Substitutions in a minibinder against a Cyclobacterium DsbD domain protein

The target is a protein-disulfide reductase DsbD domain-containing protein from Cyclobacterium.

Target sequence: MSCLPLNKIFIWCYILLLQGSVLAQTKDRRFIEFKDKPEFTISTGDEKHLSLSFIIKEGYHIQANRVNDENLLPSKLSFESAEGLIIGDPVYPQADEFRMEGVKEPLAVFGDTLEIQVPVKTTDTMKKQRFLIKGQLYYQPCDASKCYYPREFDFNLSIRVK

Starting minibinder sequence: NEKDRQRLLIFKNGNRYRTFYVYIDPETGEPVMNGFSLELEPGLSDEEVIKEAIEHLEKHHGFKVDPKDVEIHDDDEMLSINGLPVKELAEQ

Modelled complex:
Amino acid sequence: MSCLPLNKIFIWCYILLLQGSVLAQTKDRRFIEFKDKPEFTISTGDEKHLSLSFIIKEGYHIQANRVNDENLLPSKLSFESAEGLIIGDPVYPQADEFRMEGVKEPLAVFGDTLEIQVPVKTTDTMKKQRFLIKGQLYYQPCDASKCYYPREFDFNLSIRVK
Amino acid sequence: NEKDRQRLLIFKNGNRYRTFYVYIDPETGEPVMNGFSLELEPGLSDEEVIKEAIEHLEKHHGFKVDPKDVEIHDDDEMLSINGLPVKELAEQ
């Protein structure tokens, strides 16, 4: 009668879990980073535009929020919903024009620092509280000659209702 | 490695085709997804469309793909595949 030792099976499961986590984290950082900000503050019954900044790494661009070619994948900023907090449609900056090698039409892109304005509104009866909202920037990175698979950049948005 | 290198994905909407050629960039190790559109004569078979797409890719982008590595799908599958295969490849 032979049985596999329980401790060997347990160790094997640990190794698989760790590998998956490391890979997901490292891939998100090559093209873009979120420029962290202190907690945003908004009063009860108020409306405010929050300014979110993303740094696009040197040598790369990302597709703008509107694209000129059906084969390009536009940037889209989105947030998980939070009860009592109304998050409106993001306001993107004017795109830059970029002429990629071998492409007839210029691309509409963002480079360097990308600042997106996010309208946020609270109700008059909202309790003073803190929100930690998961946000996501969907984007397609390109360099001078090629475009990569689109990616999802996950971040947290901290809002204090005072 | 040849399995890591390339595919050609074709998404059919009538006689219009959105296409993507995909490979792993050897300098960055990141998957590349470059697209072009084709508008072809109506009534072509899938085999004829695949041939036209391969010829266009080679002529205009200098990229060769083996016909066995070409996939053709309806464009409504692209919404599903665009969300699904693009995210799956990016997570690998």

All structures and changes in binding described here are a computer model's predictions, not laboratory measurements.

Round 1 makes the substitution p.Phe20Ser in the binder's second strand, and the model finds the variant far less likely to bind than the starting design, which serves as the baseline. Phe20 rests against the target's Asn71. With serine there, the binder cannot be placed on the target with confidence, so there are no new contacts to compare. Serine is much smaller and more polar, and it probably removes a surface that supports Asn71 or the binder's own sheet. Phe20 stays.

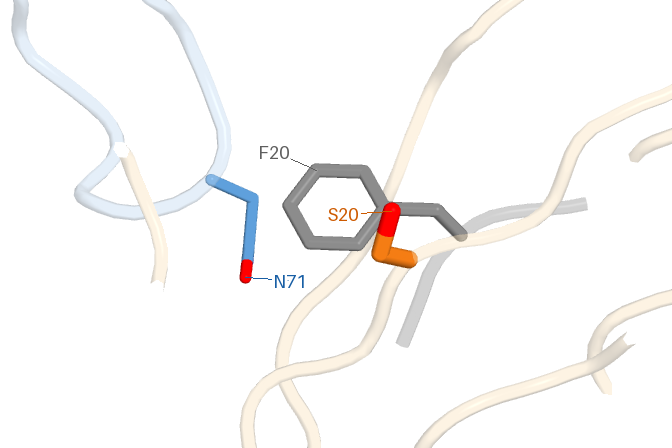
The p.Phe20Ser substitution beside target Asn71, with the old side chain in gray, the new one in orange and the target in blue. Here and below, any dashes link polar atoms that lie close in one sampled model; some don't hold up in repeat predictions, and the text doesn't count them.

Round 2 tries p.Phe20Leu at the same position. This variant is also predicted to be much less likely to bind than the baseline, and it is dropped. Again no reliable pose shows what becomes of the contact with target Asn71. Since leucine is still hydrophobic, the two results suggest that a nonpolar side chain is not enough here, and that the size or flat shape of the ring matters.

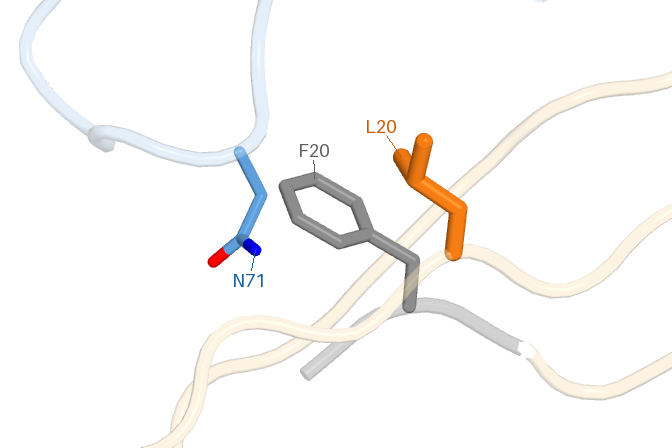
The p.Phe20Leu substitution, shown with target Asn71.

In round 3, p.Arg18Pro, also in the second strand, lowers the modelled likelihood of binding. The binder's Arg18 lies along the target's Glu70 and hydrogen bonds to its backbone, whereas the proline variant has no trustworthy pose. Proline lacks arginine's reach and its hydrogen bond donors, and it tends to distort strands, so either lost contact or a disturbed fold could be responsible. The baseline is unchanged.

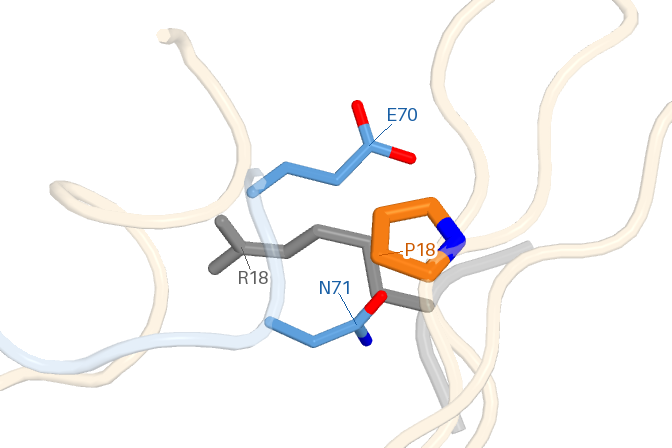
The p.Arg18Pro substitution near target Glu70 and Asn71.

Round 4 puts p.Ser37His in the third strand, leaving the design about as likely to bind as the baseline, by the model. Ser37 hydrogen bonds to the target's Glu70 and Asn71. Histidine keeps a bond to Glu70 and also leans against that residue, but gives up the bond to Asn71. The gain and the loss may roughly cancel, and the substitution is not carried forward.

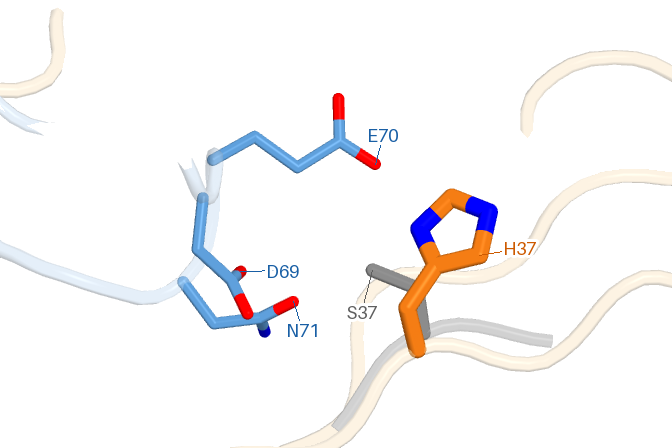
The p.Ser37His substitution with target Asp69, Glu70 and Asn71.

Round 5 introduces p.Leu79Lys in the binder's second helix. The model rates this design more likely to bind, and it becomes the baseline. Neither leucine nor lysine makes a consistent contact with the target, so the contacts at this position do not explain the gain. The binder does shift on the target, and replacing a hydrophobic side chain with a charged one may act indirectly, by changing how the helix settles.

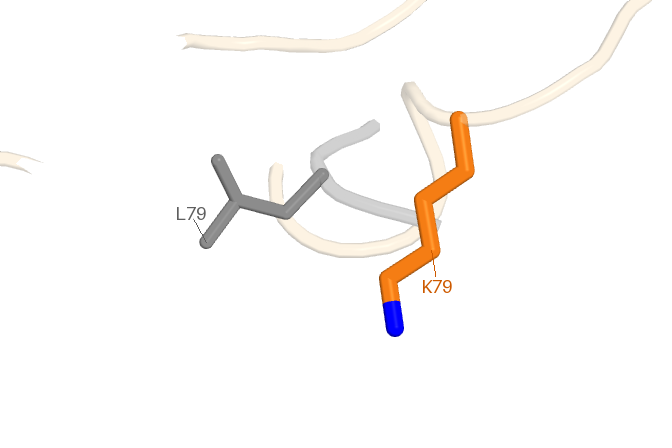
The p.Leu79Lys substitution, with the old binder laid onto the new pose and no target residue near enough to draw.

With p.Val32Asp in the third strand, round 6 gives a design that is far less likely to bind in the prediction. Val32 nestles against the target's Lys146 and Tyr148, and its binder neighbours Pro31 and Met33 pair their backbones with target Tyr149 and Cys147. The aspartate variant cannot be positioned reliably. Although an acid might seem a good partner for Lys146, aspartate is poorly suited to strands and costly to shield from water, which could undermine this pairing. Valine is retained.

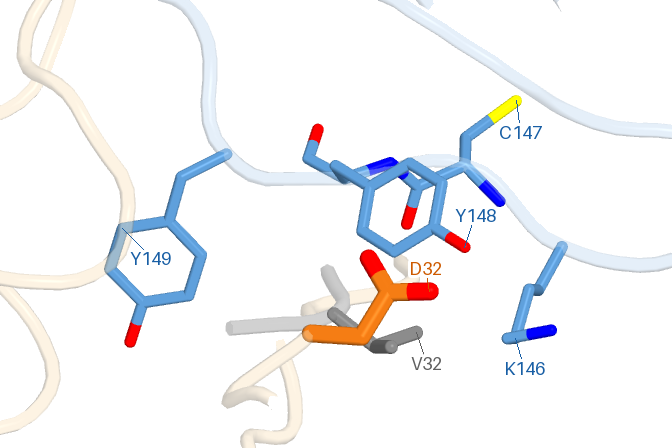
The p.Val32Asp variant laid onto the earlier design's pose, with target Lys146, Cys147, Tyr148 and Tyr149.

Round 7 tests p.Asp25Gln in the second strand, and binding becomes less likely according to the model. Asp25 both touches the target's Lys146 and forms a salt bridge with it. Glutamine still touches the lysine but, being neutral, cannot make the salt bridge. Elsewhere, the hydrogen bond from binder Ser37 to target Glu70 disappears. The lost charge pairing is the simplest reading of the decline, though the more distant change may contribute. Asp25 stays.

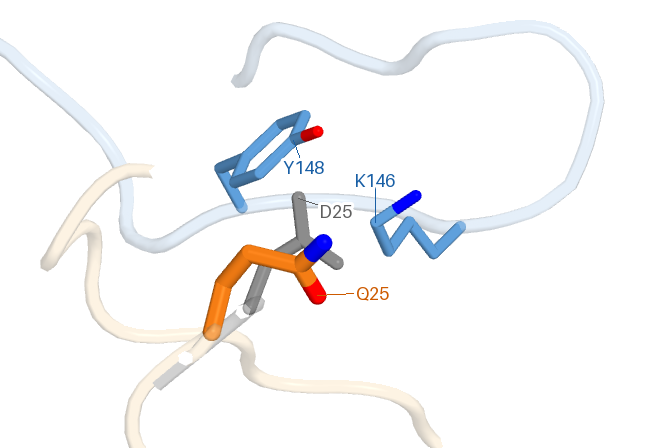
The p.Asp25Gln substitution next to target Lys146 and Tyr148.

Round 8 returns to the third strand with p.Val32Trp, which sharply reduces the predicted likelihood of binding and is discarded. Valine's fit against target Lys146 and Tyr148 gives way to a complex too uncertain to interpret. Tryptophan is probably too bulky for a place where the two backbones run so close. Taken with the aspartate result, this points to a need for a compact, nonpolar residue that favors a strand.

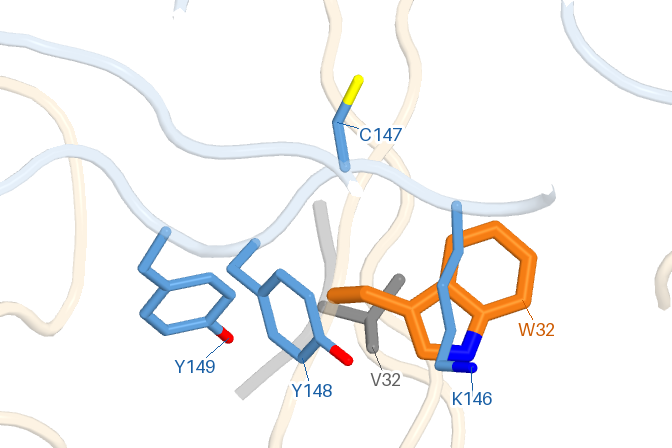
The p.Val32Trp substitution alongside the target segment from Lys146 to Tyr149.

Round 9 places p.Leu84Tyr in a loop near the binder's C terminus. The model sees essentially no change in how likely the design is to bind. In this baseline Leu84 has no persistent contact with the target, and tyrosine gains none, so its ring and hydroxyl apparently find nothing to engage. Leucine remains.

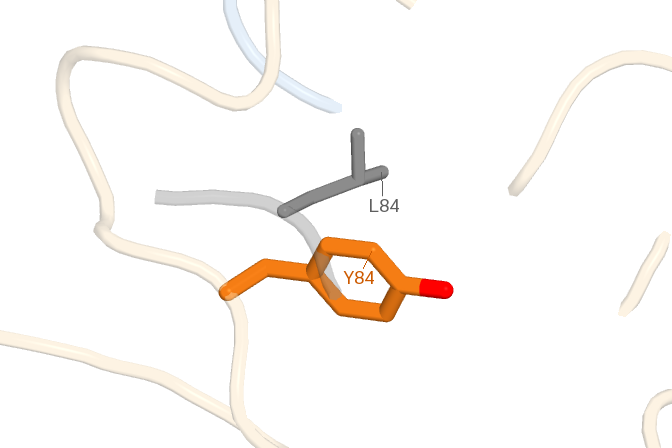
The p.Leu84Tyr substitution, with the old binder laid onto the new pose and no target residue within drawing range.

In round 10, the third-strand substitution p.Met33Gln makes the design less likely to bind, by the model. Met33 sits against the target's Leu73 and Tyr149 while its backbone bonds to that of Cys147. Glutamine preserves the Cys147 and Tyr149 contacts and adds a hydrogen bond from its backbone to target Gln140, but no longer meets Leu73. Binder Ser37 also loses its bond to target Glu70. A polar amide is plausibly a poor match for this hydrophobic patch, and methionine is kept.

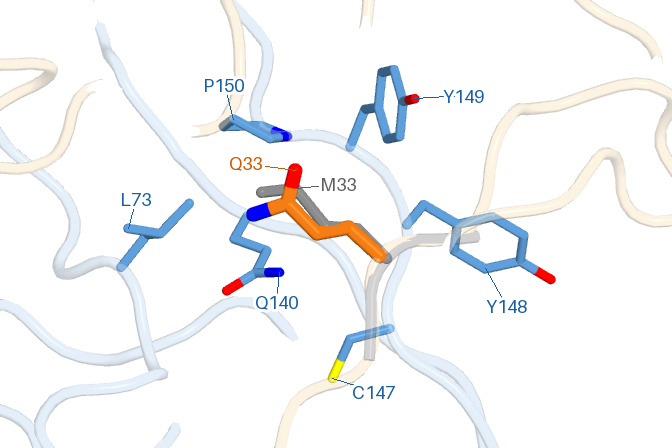
The p.Met33Gln substitution among target residues including Leu73, Gln140, Cys147 and Tyr149.

Round 11 makes p.Ser37Ala in the third strand, and the predicted chance of binding holds about level. Without the hydroxyl, the hydrogen bonds to target Glu70 and Asn71 are gone. Alanine only grazes Asn71, and the binder moves on the target. Serine's bonds therefore seem to add little in this baseline, perhaps because water can satisfy the same groups or because the movement compensates. Alanine is not adopted.

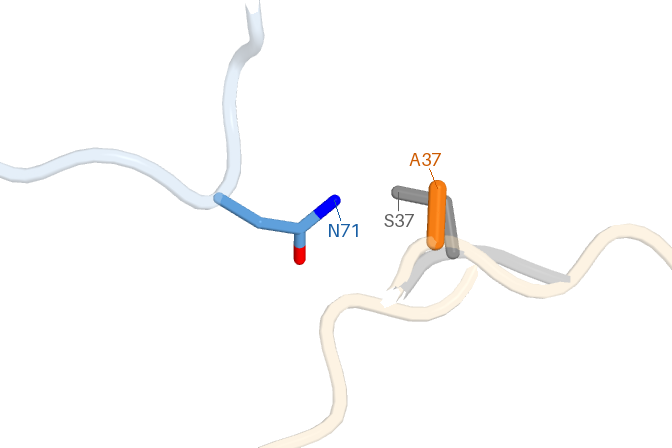
The p.Ser37Ala substitution near target Asn71, with the old binder laid onto the new pose.

Round 12 brings p.Asn82Leu to the second helix, and the result is more likely to bind in the model's estimate. In the baseline, Asn82 already lies against the target's Tyr149. Leucine keeps that contact, and its backbone now hydrogen bonds to the tyrosine as well. The binder also repositions, with its Ser37 trading target Glu70 for Asp69 as a hydrogen bond partner. A nonpolar side chain probably suits the aromatic ring better than an amide does, although that effect cannot be separated from the change in pose. Leu82 joins Lys79 in the baseline.

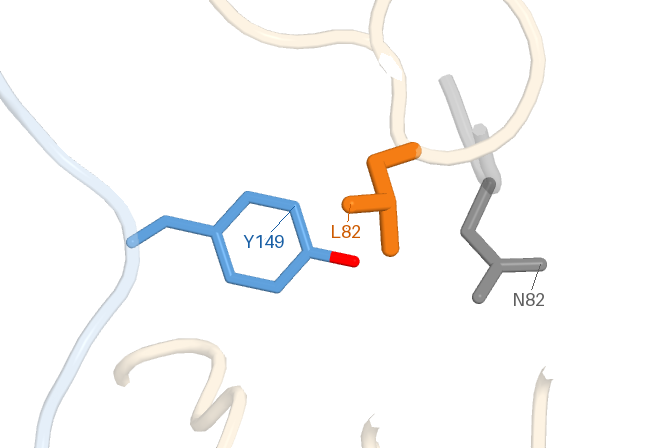
The p.Asn82Leu substitution beside target Tyr149, with the old binder laid onto the new pose.

Round 13 tries p.Met33Leu in the third strand. By the model, the variant is about as likely to bind as the baseline, and it is not taken forward. Methionine here contacts target Leu73, Tyr149 and Pro150. Of these, leucine retains only Tyr149, while its backbone keeps the bond to Cys147 and gains one to target Gln140. Farther away, binder Pro85 meets target Tyr138 and binder Glu88 meets target Lys76, but binder Leu82 stops packing against Tyr149. Leucine and glutamine make the same local contacts with different outcomes, so losing Leu73 cannot by itself explain round 10. Hydrophobic character may be what counts, though the baselines and the distant contacts also differ.

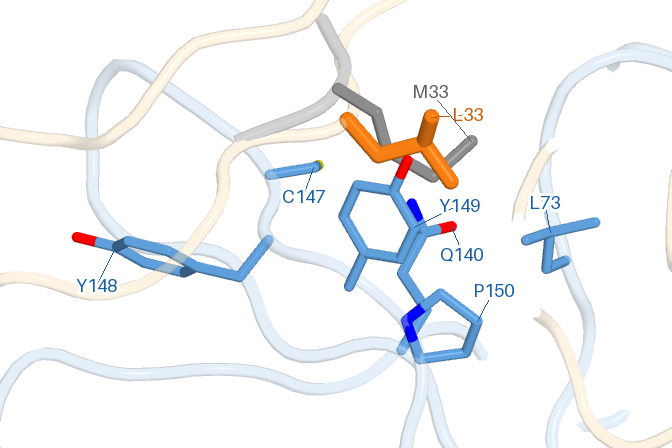
The p.Met33Leu substitution among target residues including Leu73, Gln140, Cys147, Tyr149 and Pro150.

In round 14, p.Ser37Thr in the third strand raises the modelled likelihood of binding. Ser37 in this baseline hydrogen bonds only to the target's Asp69. Threonine keeps that bond, adds another to Asn71 and rests against Glu70. It offers the same hydroxyl on a branched side chain that favors strands, so it may hold the hydroxyl in place while its methyl group adds contact surface. This would fit the lack of gain from histidine and alanine, which have neither the hydroxyl nor that branching, although both were tried on earlier baselines. Thr37 is carried forward.

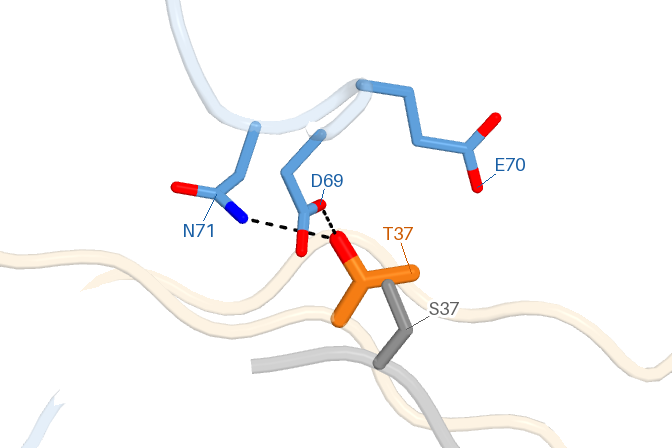
The p.Ser37Thr substitution with target Asp69, Glu70 and Asn71.

Round 15 makes p.Arg18Tyr in the second strand, and the model judges the design far less likely to bind. Tyrosine still touches the target's Glu70 and hydrogen bonds to it, but arginine's bond to the Glu70 backbone is lost. So is the packing of binder Thr37 against Glu70 and of binder Leu82 against target Tyr149. These changes look modest for so large a drop and may explain it only in part. Tyrosine and proline both remove a long, positive side chain from beside an acidic target loop, which is a plausible common cause. Arg18 stays.

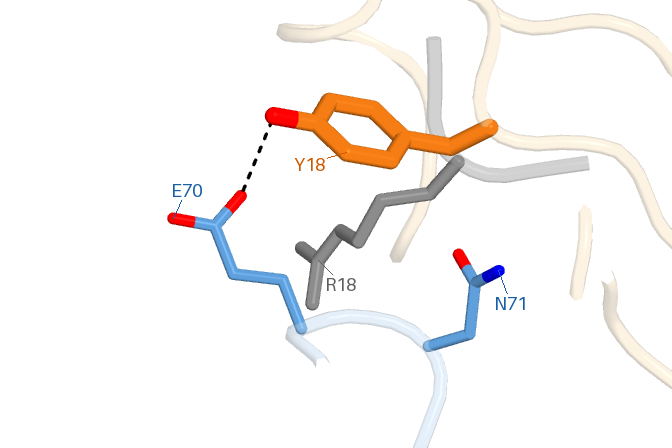
The p.Arg18Tyr substitution near target Glu70 and Asn71.

The best design overall is the baseline set in round 14, carrying p.Ser37Thr, p.Leu79Lys and p.Asn82Leu. It is predicted to be far more likely to bind than the starting design, and its interface is modelled with confidence.

Final sequence: NEKDRQRLLIFKNGNRYRTFYVYIDPETGEPVMNGFTLELEPGLSDEEVIKEAIEHLEKHHGFKVDPKDVEIHDDDEMKSILGLPVKELAEQ

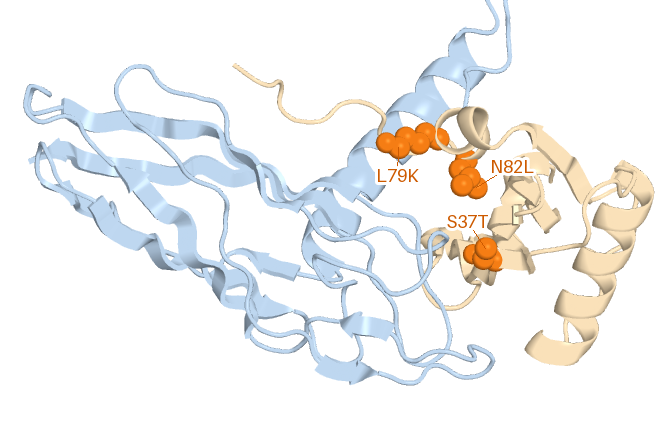
The whole final complex, with the target in pale blue, the binder in pale orange and the substituted side chains Thr37, Lys79 and Leu82 as orange spheres.

The predictions favor a binder whose third strand pairs, through the backbones of Pro31 and Met33, with the target's Tyr149 and Cys147. Between those binder residues, position 32 does best with compact, nonpolar valine, and both aspartate and tryptophan are strongly disfavored. Position 33 accepts hydrophobic methionine or leucine but fares worse with glutamine. Nearby, aspartate is preferred to glutamine at binder position 25, beside target Lys146, although their salt bridge is absent from the final model. Binder Glu30 forms salt bridges with target Arg30 and Arg151, but its importance is untested.

At the target loop from Asp69 to Asn71, the predictions favor arginine at binder position 18, the ring of phenylalanine at 20 and threonine at 37, with the unvaried Arg16 supplying a salt bridge to target Glu70. Proline or tyrosine at 18 and serine or leucine at 20 are the choices to avoid.

Around target Tyr149, the favored surface is nonpolar, made of binder Val22, Pro31, Met33, Leu82 and Leu84, with leucine preferred to asparagine at 82. Lysine is favored over leucine at binder position 79 despite having no lasting contact with the target. In the final model the binder's C-terminal loop extends the interface, with Pro85 against target Tyr138 and Glu152, Glu88 paired with target Lys76, and Leu89 against target Phe79 and Lys134 to Gln136. No round varies those three binder residues, so their contribution to predicted binding remains open.